# Designing an antibody Fv against ThiS

The target is thiamine biosynthesis protein ThiS, from the Bacteroidota/Chlorobiota group.

Target sequence: MNIKINGEILELNEKTNLSEFVTHRLNGKEPRGIAVALNDMIIPKSKWNETILSENDNVEIVHAVQGG

Starting Fv, numbered sequentially along each chain: VH: EVQLQQSGPVLVKPGASVKISCKASGYTFSSNIMHWVRQSNGKSLEWIGRINPDNGATSYKHNFKDKASLTVDKSSSTAYMELHSLTSEDSAVYYCARFLLGYWGQGTTLTVSS VL: QAVVTQESALTTSPGETVTLTCRSSTGAITEDTNVNWVQEKPDHLFTGLIAGTDFRLPGVPARFSGSLIGDKAALTITGAQTEDEAIYFCALMTPGTAVFGGGTKLTVL

A model of the two together, with the target as the first chain:
């Protein structure tokens, strides 16, 4: 299935939750100072394990301080 | 800097259709969902729907499903909302908004008058 | 259908801390509820402040914070300024829809 992550198309070959996805994108580093938006809705960290990515999902990893 | 520039005010008769534009600049258009919201005089905001600019996928609030049609033109970084079968109850200011409702257009005033 | 309730009006003074609340008719607002806060200034100038209940959007002044207080969502302005005089809306967000509150008119005197 295909998703978009921060403007980039990414193919996922298996069922993936947000927790697994974020851990992989951060190479196992702690997700400090970030938020994750799924289809323009913030998903709280407590719900990442139960949030399954679907075809054509738009995912954004957003840092707490952005812009200037 | 992020900007959402909407088309100008519109005055039409009942039964007409109109198309409101929202041109995006200062960010990658295809990376952000676009929301549409209206504000009727003296009332709270009403969410109309949203569109994914990558594939054109839409979601509408139930009462707007037959009233509004959302589209995008990626080449011009412009989102559109067409409003159908207008009545005086559709008179409002219409907004596009993106990025977790963080950035809003300046609004488009629609007046439906007999 | 959910009804989202906010104070209709609040008055504060420069330098004071003020808290606006947002309540849902369908149940308590919890950490699983997605709440956004939006500011409307004169001439229909809209700006988002908070998404996901407590995430301050980029460029939003640090005096704005979002939280849960009891069964309600809250927007707190710590050290209010005269330019904070505005109407503040909360919105309950779901994947398929959003419901806005009626807005709180904040006066800063």
């Amino acid at each position: 299935m295909n998703i978009k992550i921060n403007g980039e198309i990414l193919e996922l070959n298996e069922k993936t939750n947000l927790s697994e996805f974020v851990t992989h994108r951060l190479n196992g580093k702690e997700p400090r100072g970030i938020a994750v938006a799924l289809n323009d809705m913030i998903i709280p960290k407590s719900k990442w394990n139960e949030t399954i990515l679907s075809e054509n999902d738009n995912v954004e990893i957003v840092h707490a301080v952005q812009g200037g | 800097e992020v900007q959402l520039q909407q088309s100008g005010p519109v005055l039409v008769k009942p039964g007409a259709s109109v198309k409101i534009s929202c041109k995006a600049s200062g960010y990658t258009f295809s990376s952000n969902i676009m929301h549409w919201v209206r504000q009727s005089n003296g009332k709270s905001l009403e969410w109309i729907g949203r569109i994914n600019p990558d594939n054109g996928a839409t979601s509408y609030k139930h009462n707007f499903k037959d009233k509004a049609s959302l589209t995008v033109d990626k080449s011009s970084s412009t989102a559109y909302m067409e409003l159908h079968s207008l009545t005086s109850e559709d008179s409002a200011v219409y907004y596009c908004a993106r990025f977790l409702l963080g950035y809003w257009g300046q609004g488009t005033t629609l007046t439906v008058s007999s | 259908q959910a009804v989202v309730t906010q104070e209709s009006a609040l008055t504060t003074s420069p330098g004071e801390t003020v808290t606006l609340t947002c309540r849902s008719s369908t149940g308590a607002i919890t950490e699983d509820t997605n709440v956004n806060w939006v500011q409307e200034k004169p001439d229909h100038l809209f700006t988002g402040l908070i998404a996901g209940t407590d995430f301050r959007l980029p460029g939003v002044p640090a005096r704005f914070s979002g939280s849960l207080i009891g069964d309600k969502a809250a927007l707190t302005i710590t050290g209010a300024q005269t330019e904070d005089e505005a109407i503040y809306f909360c919105a309950l967000m779901t994947p398929g829809t959003a419901v806005f509150g009626g807005g709180t008119k904040l006066t800063v005197l």

Every structure and outcome here is a computed prediction, and none has been measured.

## Trial 1

Light-chain F55 rests against target A35, V62 and A64, while light-chain P58 has no steady partner. What happens with the swaps F55L and P58W?

Result: The design ranks lower, so the starting design stays. The complex can no longer be placed with confidence, which leaves no contacts to show whether the lost ring or the added bulk is responsible.

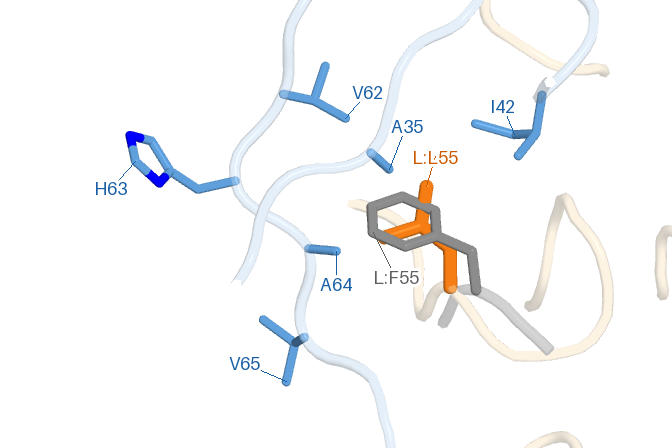
Light-chain F55L near target A35, V62 and A64, with the old side chain gray, the new one orange and target residues blue. Throughout, dashed lines are the polar contacts of just the one model drawn; a bond that most other predictions lack is treated as absent in the text.

## Trial 2

Heavy-chain N55 only grazes target N56, and light-chain D54 makes no lasting contact. How do heavy-chain N55H and light-chain D54S fare?

Result: The pair ranks higher and becomes the best design so far. The histidine lies against target N56 and hydrogen bonds to its backbone, while heavy-chain S30 gains contacts with target N6, G7 and E60. A ring offering both surface and a polar group may suit this loop, though neither swap is tested alone.

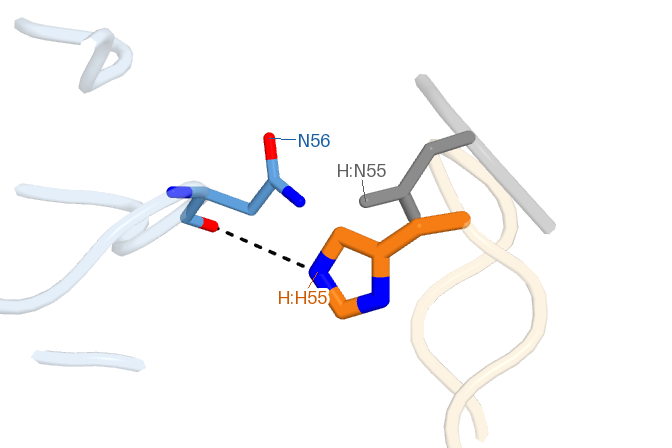
Heavy-chain N55H beside target N56.

## Trial 3

Heavy-chain F99 now brushes target D40 and E60. Light-chain N34 touches target M41 and hydrogen bonds to the backbone of I42. What comes of heavy-chain F99Y with light-chain N34W?

Result: This version ranks far lower and is dropped. No reliable arrangement of the complex emerges. Tryptophan may be too large for a site so near the target's backbone, but the tyrosine could also contribute.

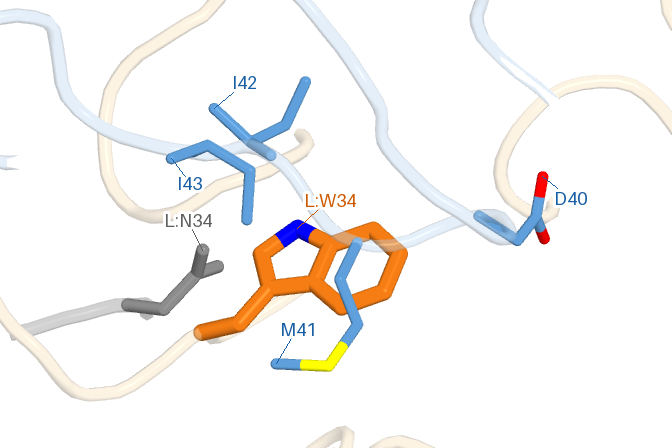
Light-chain N34W near target D40, M41, I42 and I43.

## Trial 4

Heavy-chain I33 sits against target N39 and D40, and heavy-chain H55 bonds to the backbone of target N56. Where do I33T and H55S leave the design?

Result: It ranks lower, and neither swap is kept. Threonine retains only target D40, serine hardly reaches target N56, and light-chain P95 parts from target M41. The smaller side chains probably cover these loops less well.

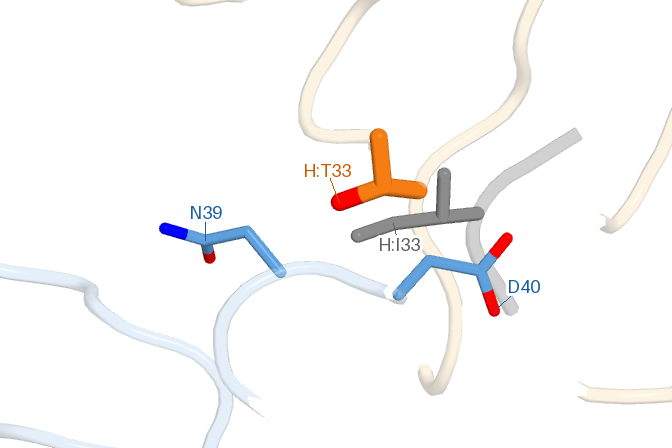
Heavy-chain I33T beside target N39 and D40.

## Trial 5

Heavy-chain H35 hydrogen bonds to target D40, whereas light-chain L57 has no regular contact. What should we expect from heavy-chain H35N and light-chain L57E?

Result: The swaps rank lower and are discarded. Neither new residue holds the target, and the binder shifts, making contacts elsewhere but losing those of heavy-chain S30 with target N6, G7 and E60. Asparagine may be too short to replace histidine's bond.

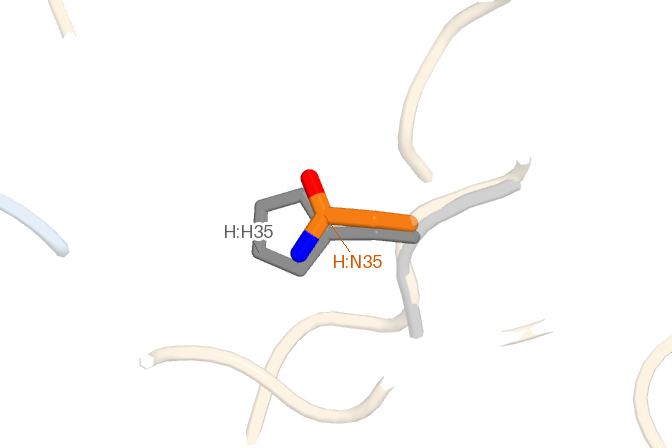
Heavy-chain H35N, with the old binder laid onto the new pose and no target residue close enough to draw.

## Trial 6

Heavy-chain N52 skims target N39, N56 and N58, and heavy-chain D54 forms a salt bridge with target K4. What if N52D and D54G move the negative charge along this loop?

Result: Ranking higher, this becomes the best design so far. Heavy-chain D52 takes over the salt bridge, while the glycine scarcely touches target K4. Target E60 trades its bonds with heavy-chain S30 and S31 for one with heavy-chain N32. The charge may simply be better placed, or glycine may help the loop turn.

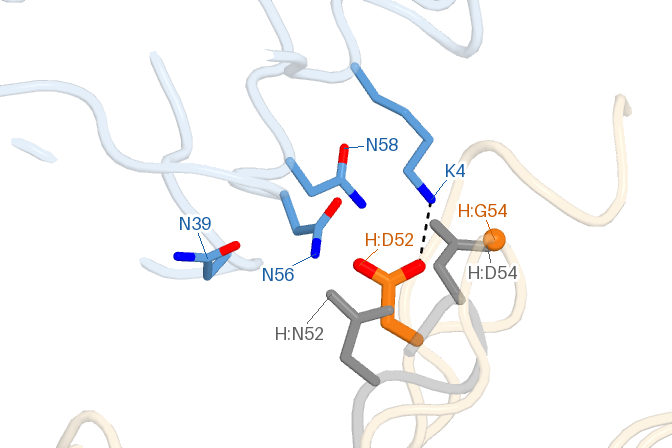
Heavy-chain N52D and D54G among target K4, N39, N56 and N58.

## Trial 7

Light-chain F55 now covers target A35, I42, V62 and A64, and light-chain P58 just reaches target V65. How does F55L do alongside P58M?

Result: The design ranks lower and is set aside. Methionine settles against target V65, but leucine loses target V62. Together with trial 1, this suggests that the hydrophobic patch prefers a broad ring, although both trials also remove a proline that may shape the loop.

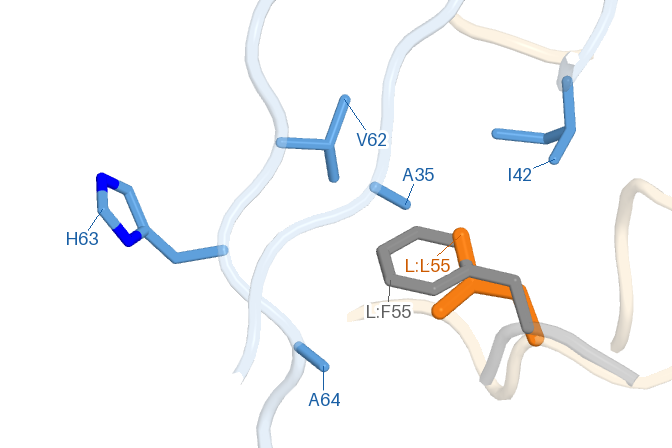
Light-chain F55L near target A35, I42, V62 and A64.

## Trial 8

Heavy-chain I33 contacts target N39 and D40, while heavy-chain L101 only grazes that aspartate. What do two new rings, I33H and L101Y, bring?

Result: They rank lower and are not carried forward. Histidine keeps isoleucine's partners, and tyrosine bonds to target E60 and touches V62. However, heavy-chain R50 and H55 lose their bonds to the target's backbone, and heavy-chain F99 leaves target V62. The new contacts seem to come at the expense of more useful ones.

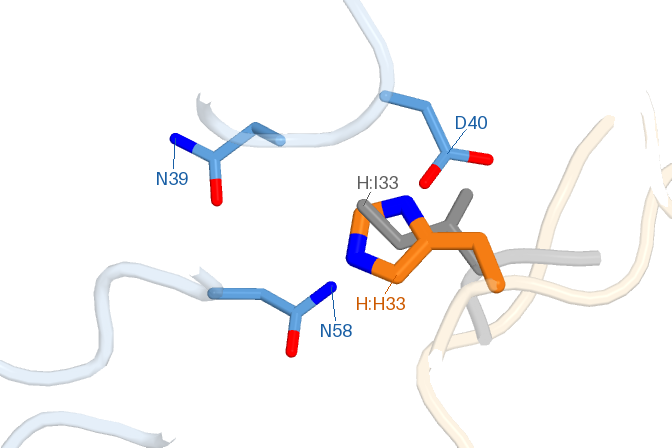
Heavy-chain I33H beside target N39, D40 and N58.

## Trial 9

The backbone of heavy-chain S30 bonds to target K4, and light-chain F55 lies over target A35, I42, V62 and A64. What follows from heavy-chain S30T and light-chain F55Y?

Result: The ranking is about level, so the best design so far stands. Threonine adds a bond to the backbone of target G7, and tyrosine exchanges target V62 for Q66. Losses may offset the gains, since heavy-chain L100 gives up its bond to target D40 and its contact with M41.

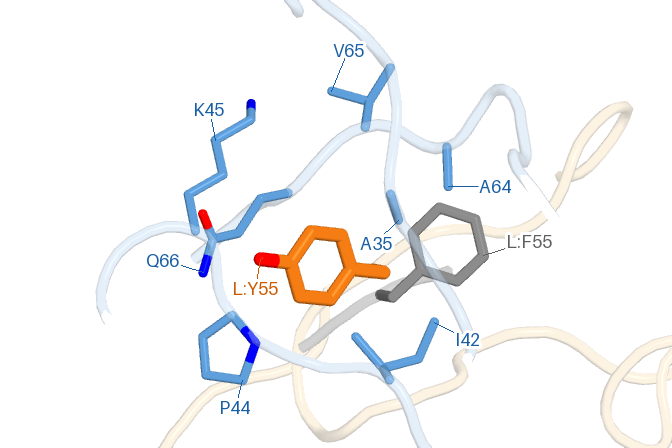
Light-chain F55Y near target A35, I42, A64 and Q66.

## Trial 10

Heavy-chain N32 bonds to target E60. Heavy-chain L100 touches target D40, M41 and I42, its backbone bonding to D40. Light-chain D32 forms a salt bridge with target K47, and light-chain P95 meets target M41. How do heavy-chain N32G and L100Y fare with light-chain D32N and P95V?

Result: Together they rank lower, and all are dropped. Tyrosine contacts target A37, D40 and I42, but the other new residues hardly reach their partners. Losing the E60 bond and the K47 charge pair plausibly outweighs a new salt bridge from heavy-chain R50 to target D40.

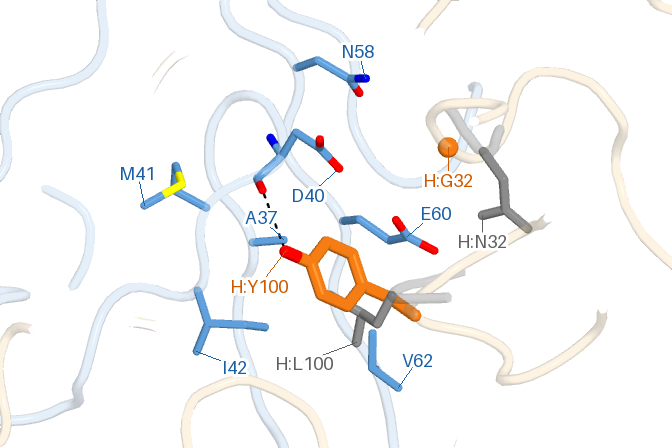
Heavy-chain L100Y and N32G near target A37, D40, I42 and E60, with the old binder laid onto the new pose.

## Trial 11

Heavy-chain N32 bonds to target E60, heavy-chain F99 touches target V62, and heavy-chain L100 spans target D40 to I42. Light-chain F55 covers target A35, I42, V62 and A64. What about heavy-chain N32S, F99Q and L100M with light-chain F55Y?

Result: The combination ranks higher and is now the best design so far. Serine keeps the bond to target E60, and glutamine adds another. Methionine stretches across target A37, D40, I42 and V62, preserving the backbone bond to D40. Tyrosine reaches target Q66, while light-chain S54, carried from trial 2, now bonds to target Q66 and G67.

The swaps may complement one another, with flexible methionine covering the valine that both phenylalanines leave behind. That would fit tyrosine's lack of benefit in trial 9, but no single swap can take the credit.

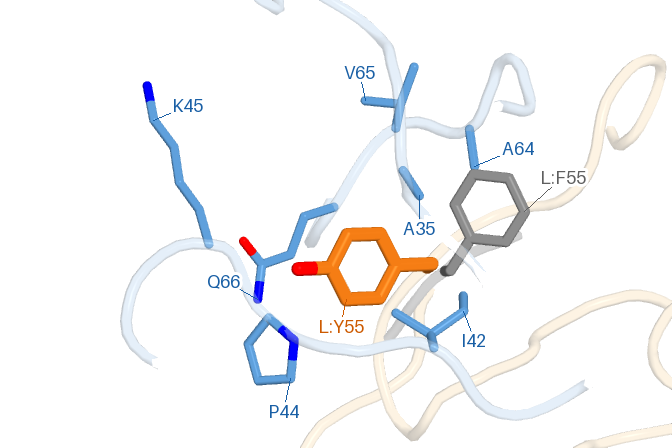
Light-chain F55Y among target A35, I42, A64 and Q66.

## Trial 12

Heavy-chain T28 lightly touches target N6 and G7, and heavy-chain S30 bonds to target K4 and G7. Where do T28I and S30T place the design?

Result: It ranks about the same, and neither is adopted. Isoleucine remains at the fringe, and threonine repeats serine's bonds, probably because it offers the same backbone and a similar hydroxyl.

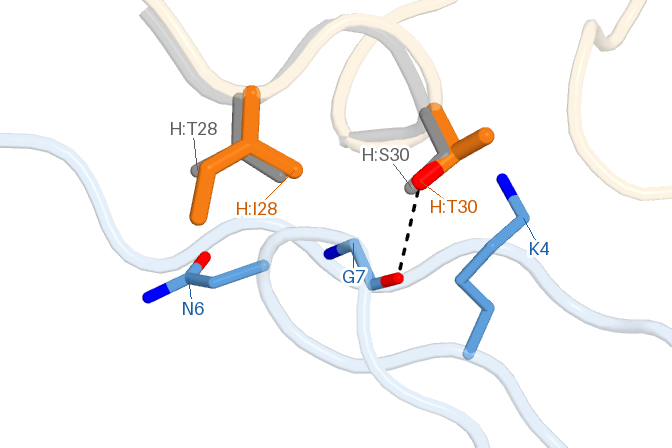
Heavy-chain S30T and T28I near target K4, N6 and G7.

## Trial 13

Heavy-chain S31 touches target N6 and bonds to N58, while heavy-chain I33 meets target D40. Light-chain R56 shares a backbone bond with target V65, and light-chain P58 rests on target H63. What do heavy-chain S31T and I33T do with light-chain R56D and P58S?

Result: The design ranks far lower and is discarded. Heavy-chain T31 touches target E60 but loses the N58 bond, and light-chain S58 lets go of target H63. The other two swaps keep their contacts. Heavy-chain H55, Q99 and M100 also lose interactions, suggesting that the disturbance spreads across the interface.

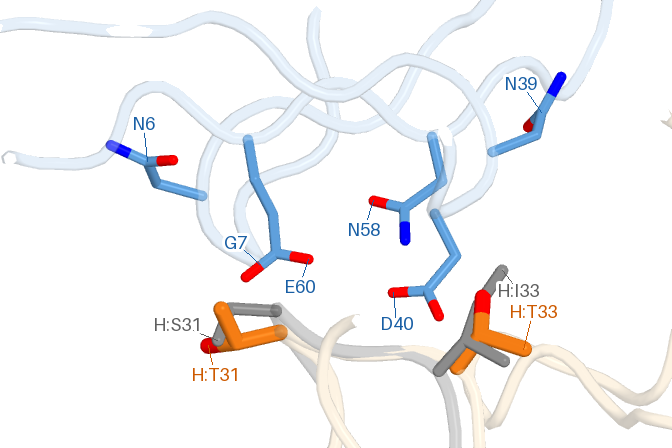
Heavy-chain S31T and I33T near target N6, D40, N58 and E60.

## Trial 14

Heavy-chain S30 bonds to target K4 and G7, and light-chain A98 has no stable contact. How does heavy-chain S30T pair with light-chain A98T?

Result: The ranking hardly moves, and the best design so far remains. The heavy-chain threonine keeps both bonds, and the light-chain one finds no partner. Light-chain P58 slips off target H63, so that contact appears dispensable.

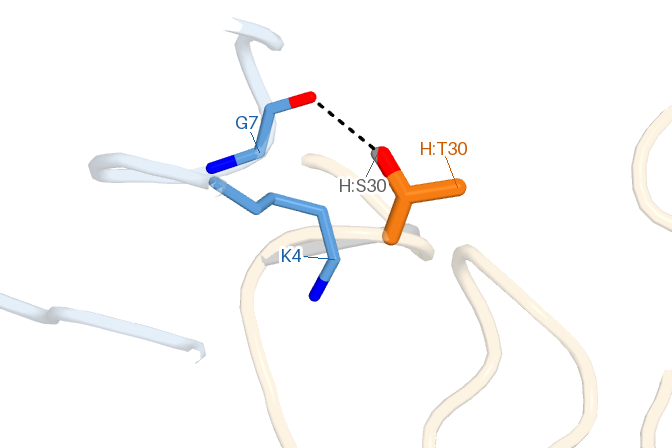
Heavy-chain S30T beside target K4 and G7.

## Trial 15

Heavy-chain S31 contacts target N6 and N58, and heavy-chain R50 hydrogen bonds to the backbone of target N39. What is the effect of S31T with R50E?

Result: This pair ranks far lower and is not kept. Threonine again trades the target N58 bond for contact with E60, and glutamate has no steady partner. It cannot donate arginine's hydrogen bond and may be repelled by target D40, though either swap could drive the fall.

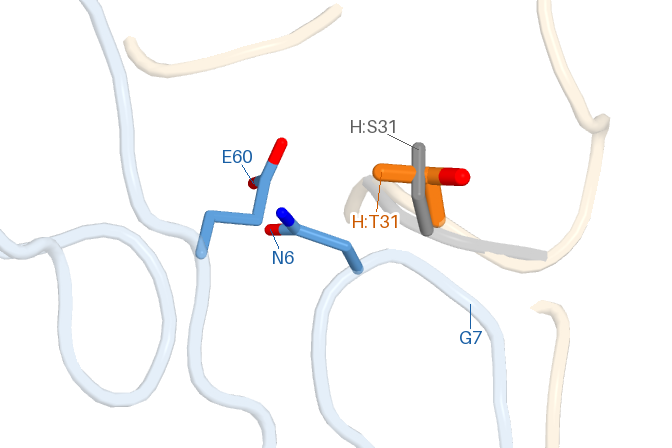
Heavy-chain S31T near target N6, G7 and E60.

## Trial 16

Heavy-chain S31 lies against target N6 and bonds to N58, while heavy-chain G54 only brushes target K4. How does the design respond to S31Y and G54Q?

Result: It ranks far lower, so both are dropped. Tyrosine moves to target G7 and keeps the N58 bond, and glutamine meets target K4 and I9. Yet heavy-chain S30, S32 and H55 lose hydrogen bonds, perhaps because the added bulk displaces their loops.

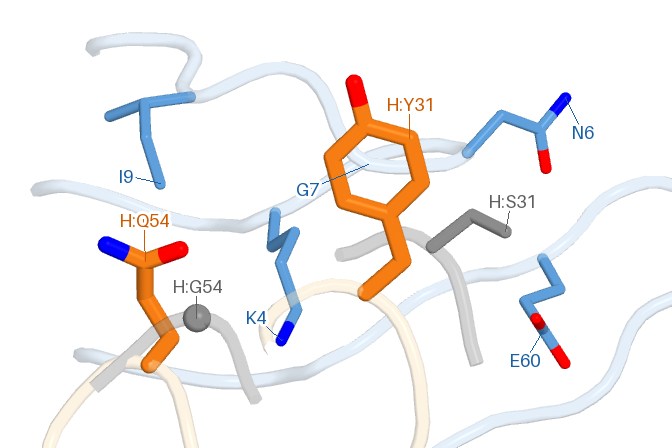
Heavy-chain S31Y and G54Q among target K4, N6, G7, I9 and E60.

## Trial 17

Light-chain S54 bonds to target Q66 and G67, and light-chain Y55 covers target A35, I42, A64 and Q66. What happens with S54G and Y55E?

Result: The swaps rank far lower and are set aside. Glycine loses both bonds, glutamate only skims target A35 and I42, and several heavy-chain contacts disappear. A charged side chain is probably a poor match for this largely hydrophobic patch, and glycine may loosen the loop.

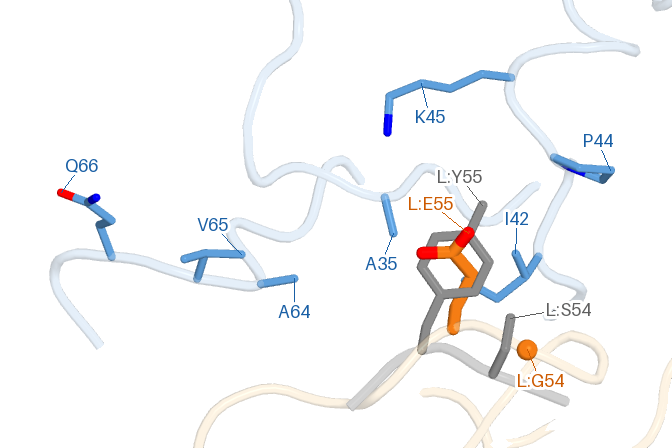
Light-chain Y55E and S54G near target A35, I42, A64 and Q66.

## The final design and what ThiS wants

The overall best is the design from trial 11, which ranks far higher than the start and has a confidently predicted interface. It carries heavy-chain N32S, N52D, D54G, N55H, F99Q and L100M, with light-chain D54S and F55Y.

Final sequence: VH: EVQLQQSGPVLVKPGASVKISCKASGYTFSSSIMHWVRQSNGKSLEWIGRIDPGHGATSYKHNFKDKASLTVDKSSSTAYMELHSLTSEDSAVYYCARQMLGYWGQGTTLTVSS VL: QAVVTQESALTTSPGETVTLTCRSSTGAITEDTNVNWVQEKPDHLFTGLIAGTSYRLPGVPARFSGSLIGDKAALTITGAQTEDEAIYFCALMTPGTAVFGGGTKLTVL

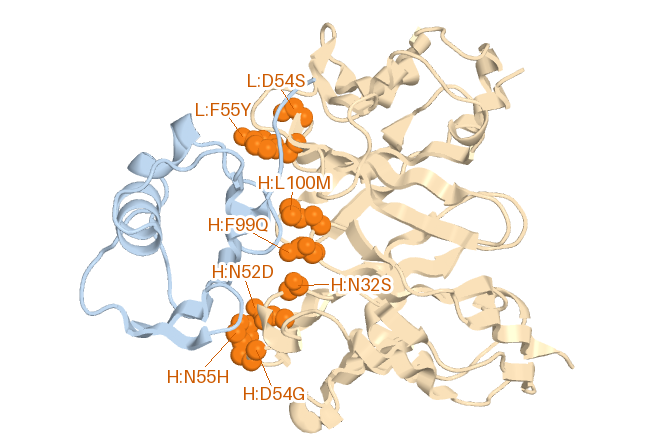
The whole final complex, with the target pale blue, the binder pale orange and the side chains that differ from the start as orange spheres.

Because the swaps come in groups, preferences at single positions are inferences. Over target A35, A37, I42, V62 and A64, the predictions favor hydrophobic cover shared between flexible heavy-chain M100 and an aromatic ring at light-chain 55. Next door, light-chain S54 supplies hydrogen bonds to the target's tail.

Around that patch, they favor well-placed polar partners: heavy-chain D52 and light-chain D32 for target K4 and K47, heavy-chain S32 and Q99 for target E60, and heavy-chain H35 for target D40. Heavy-chain R50 and H55 and light-chain N34 bond to the target's backbone. Heavy-chain 30 accepts serine or threonine, while serine at 31 and isoleucine at 33 appear worth keeping.

The predictions disfavor designs with leucine or glutamate at light-chain 55, glutamate at heavy-chain 50, or extra bulk at heavy-chain 31 or light-chain 34. They also tend to go against swaps that add new contacts while breaking the hydrogen bonds already in place.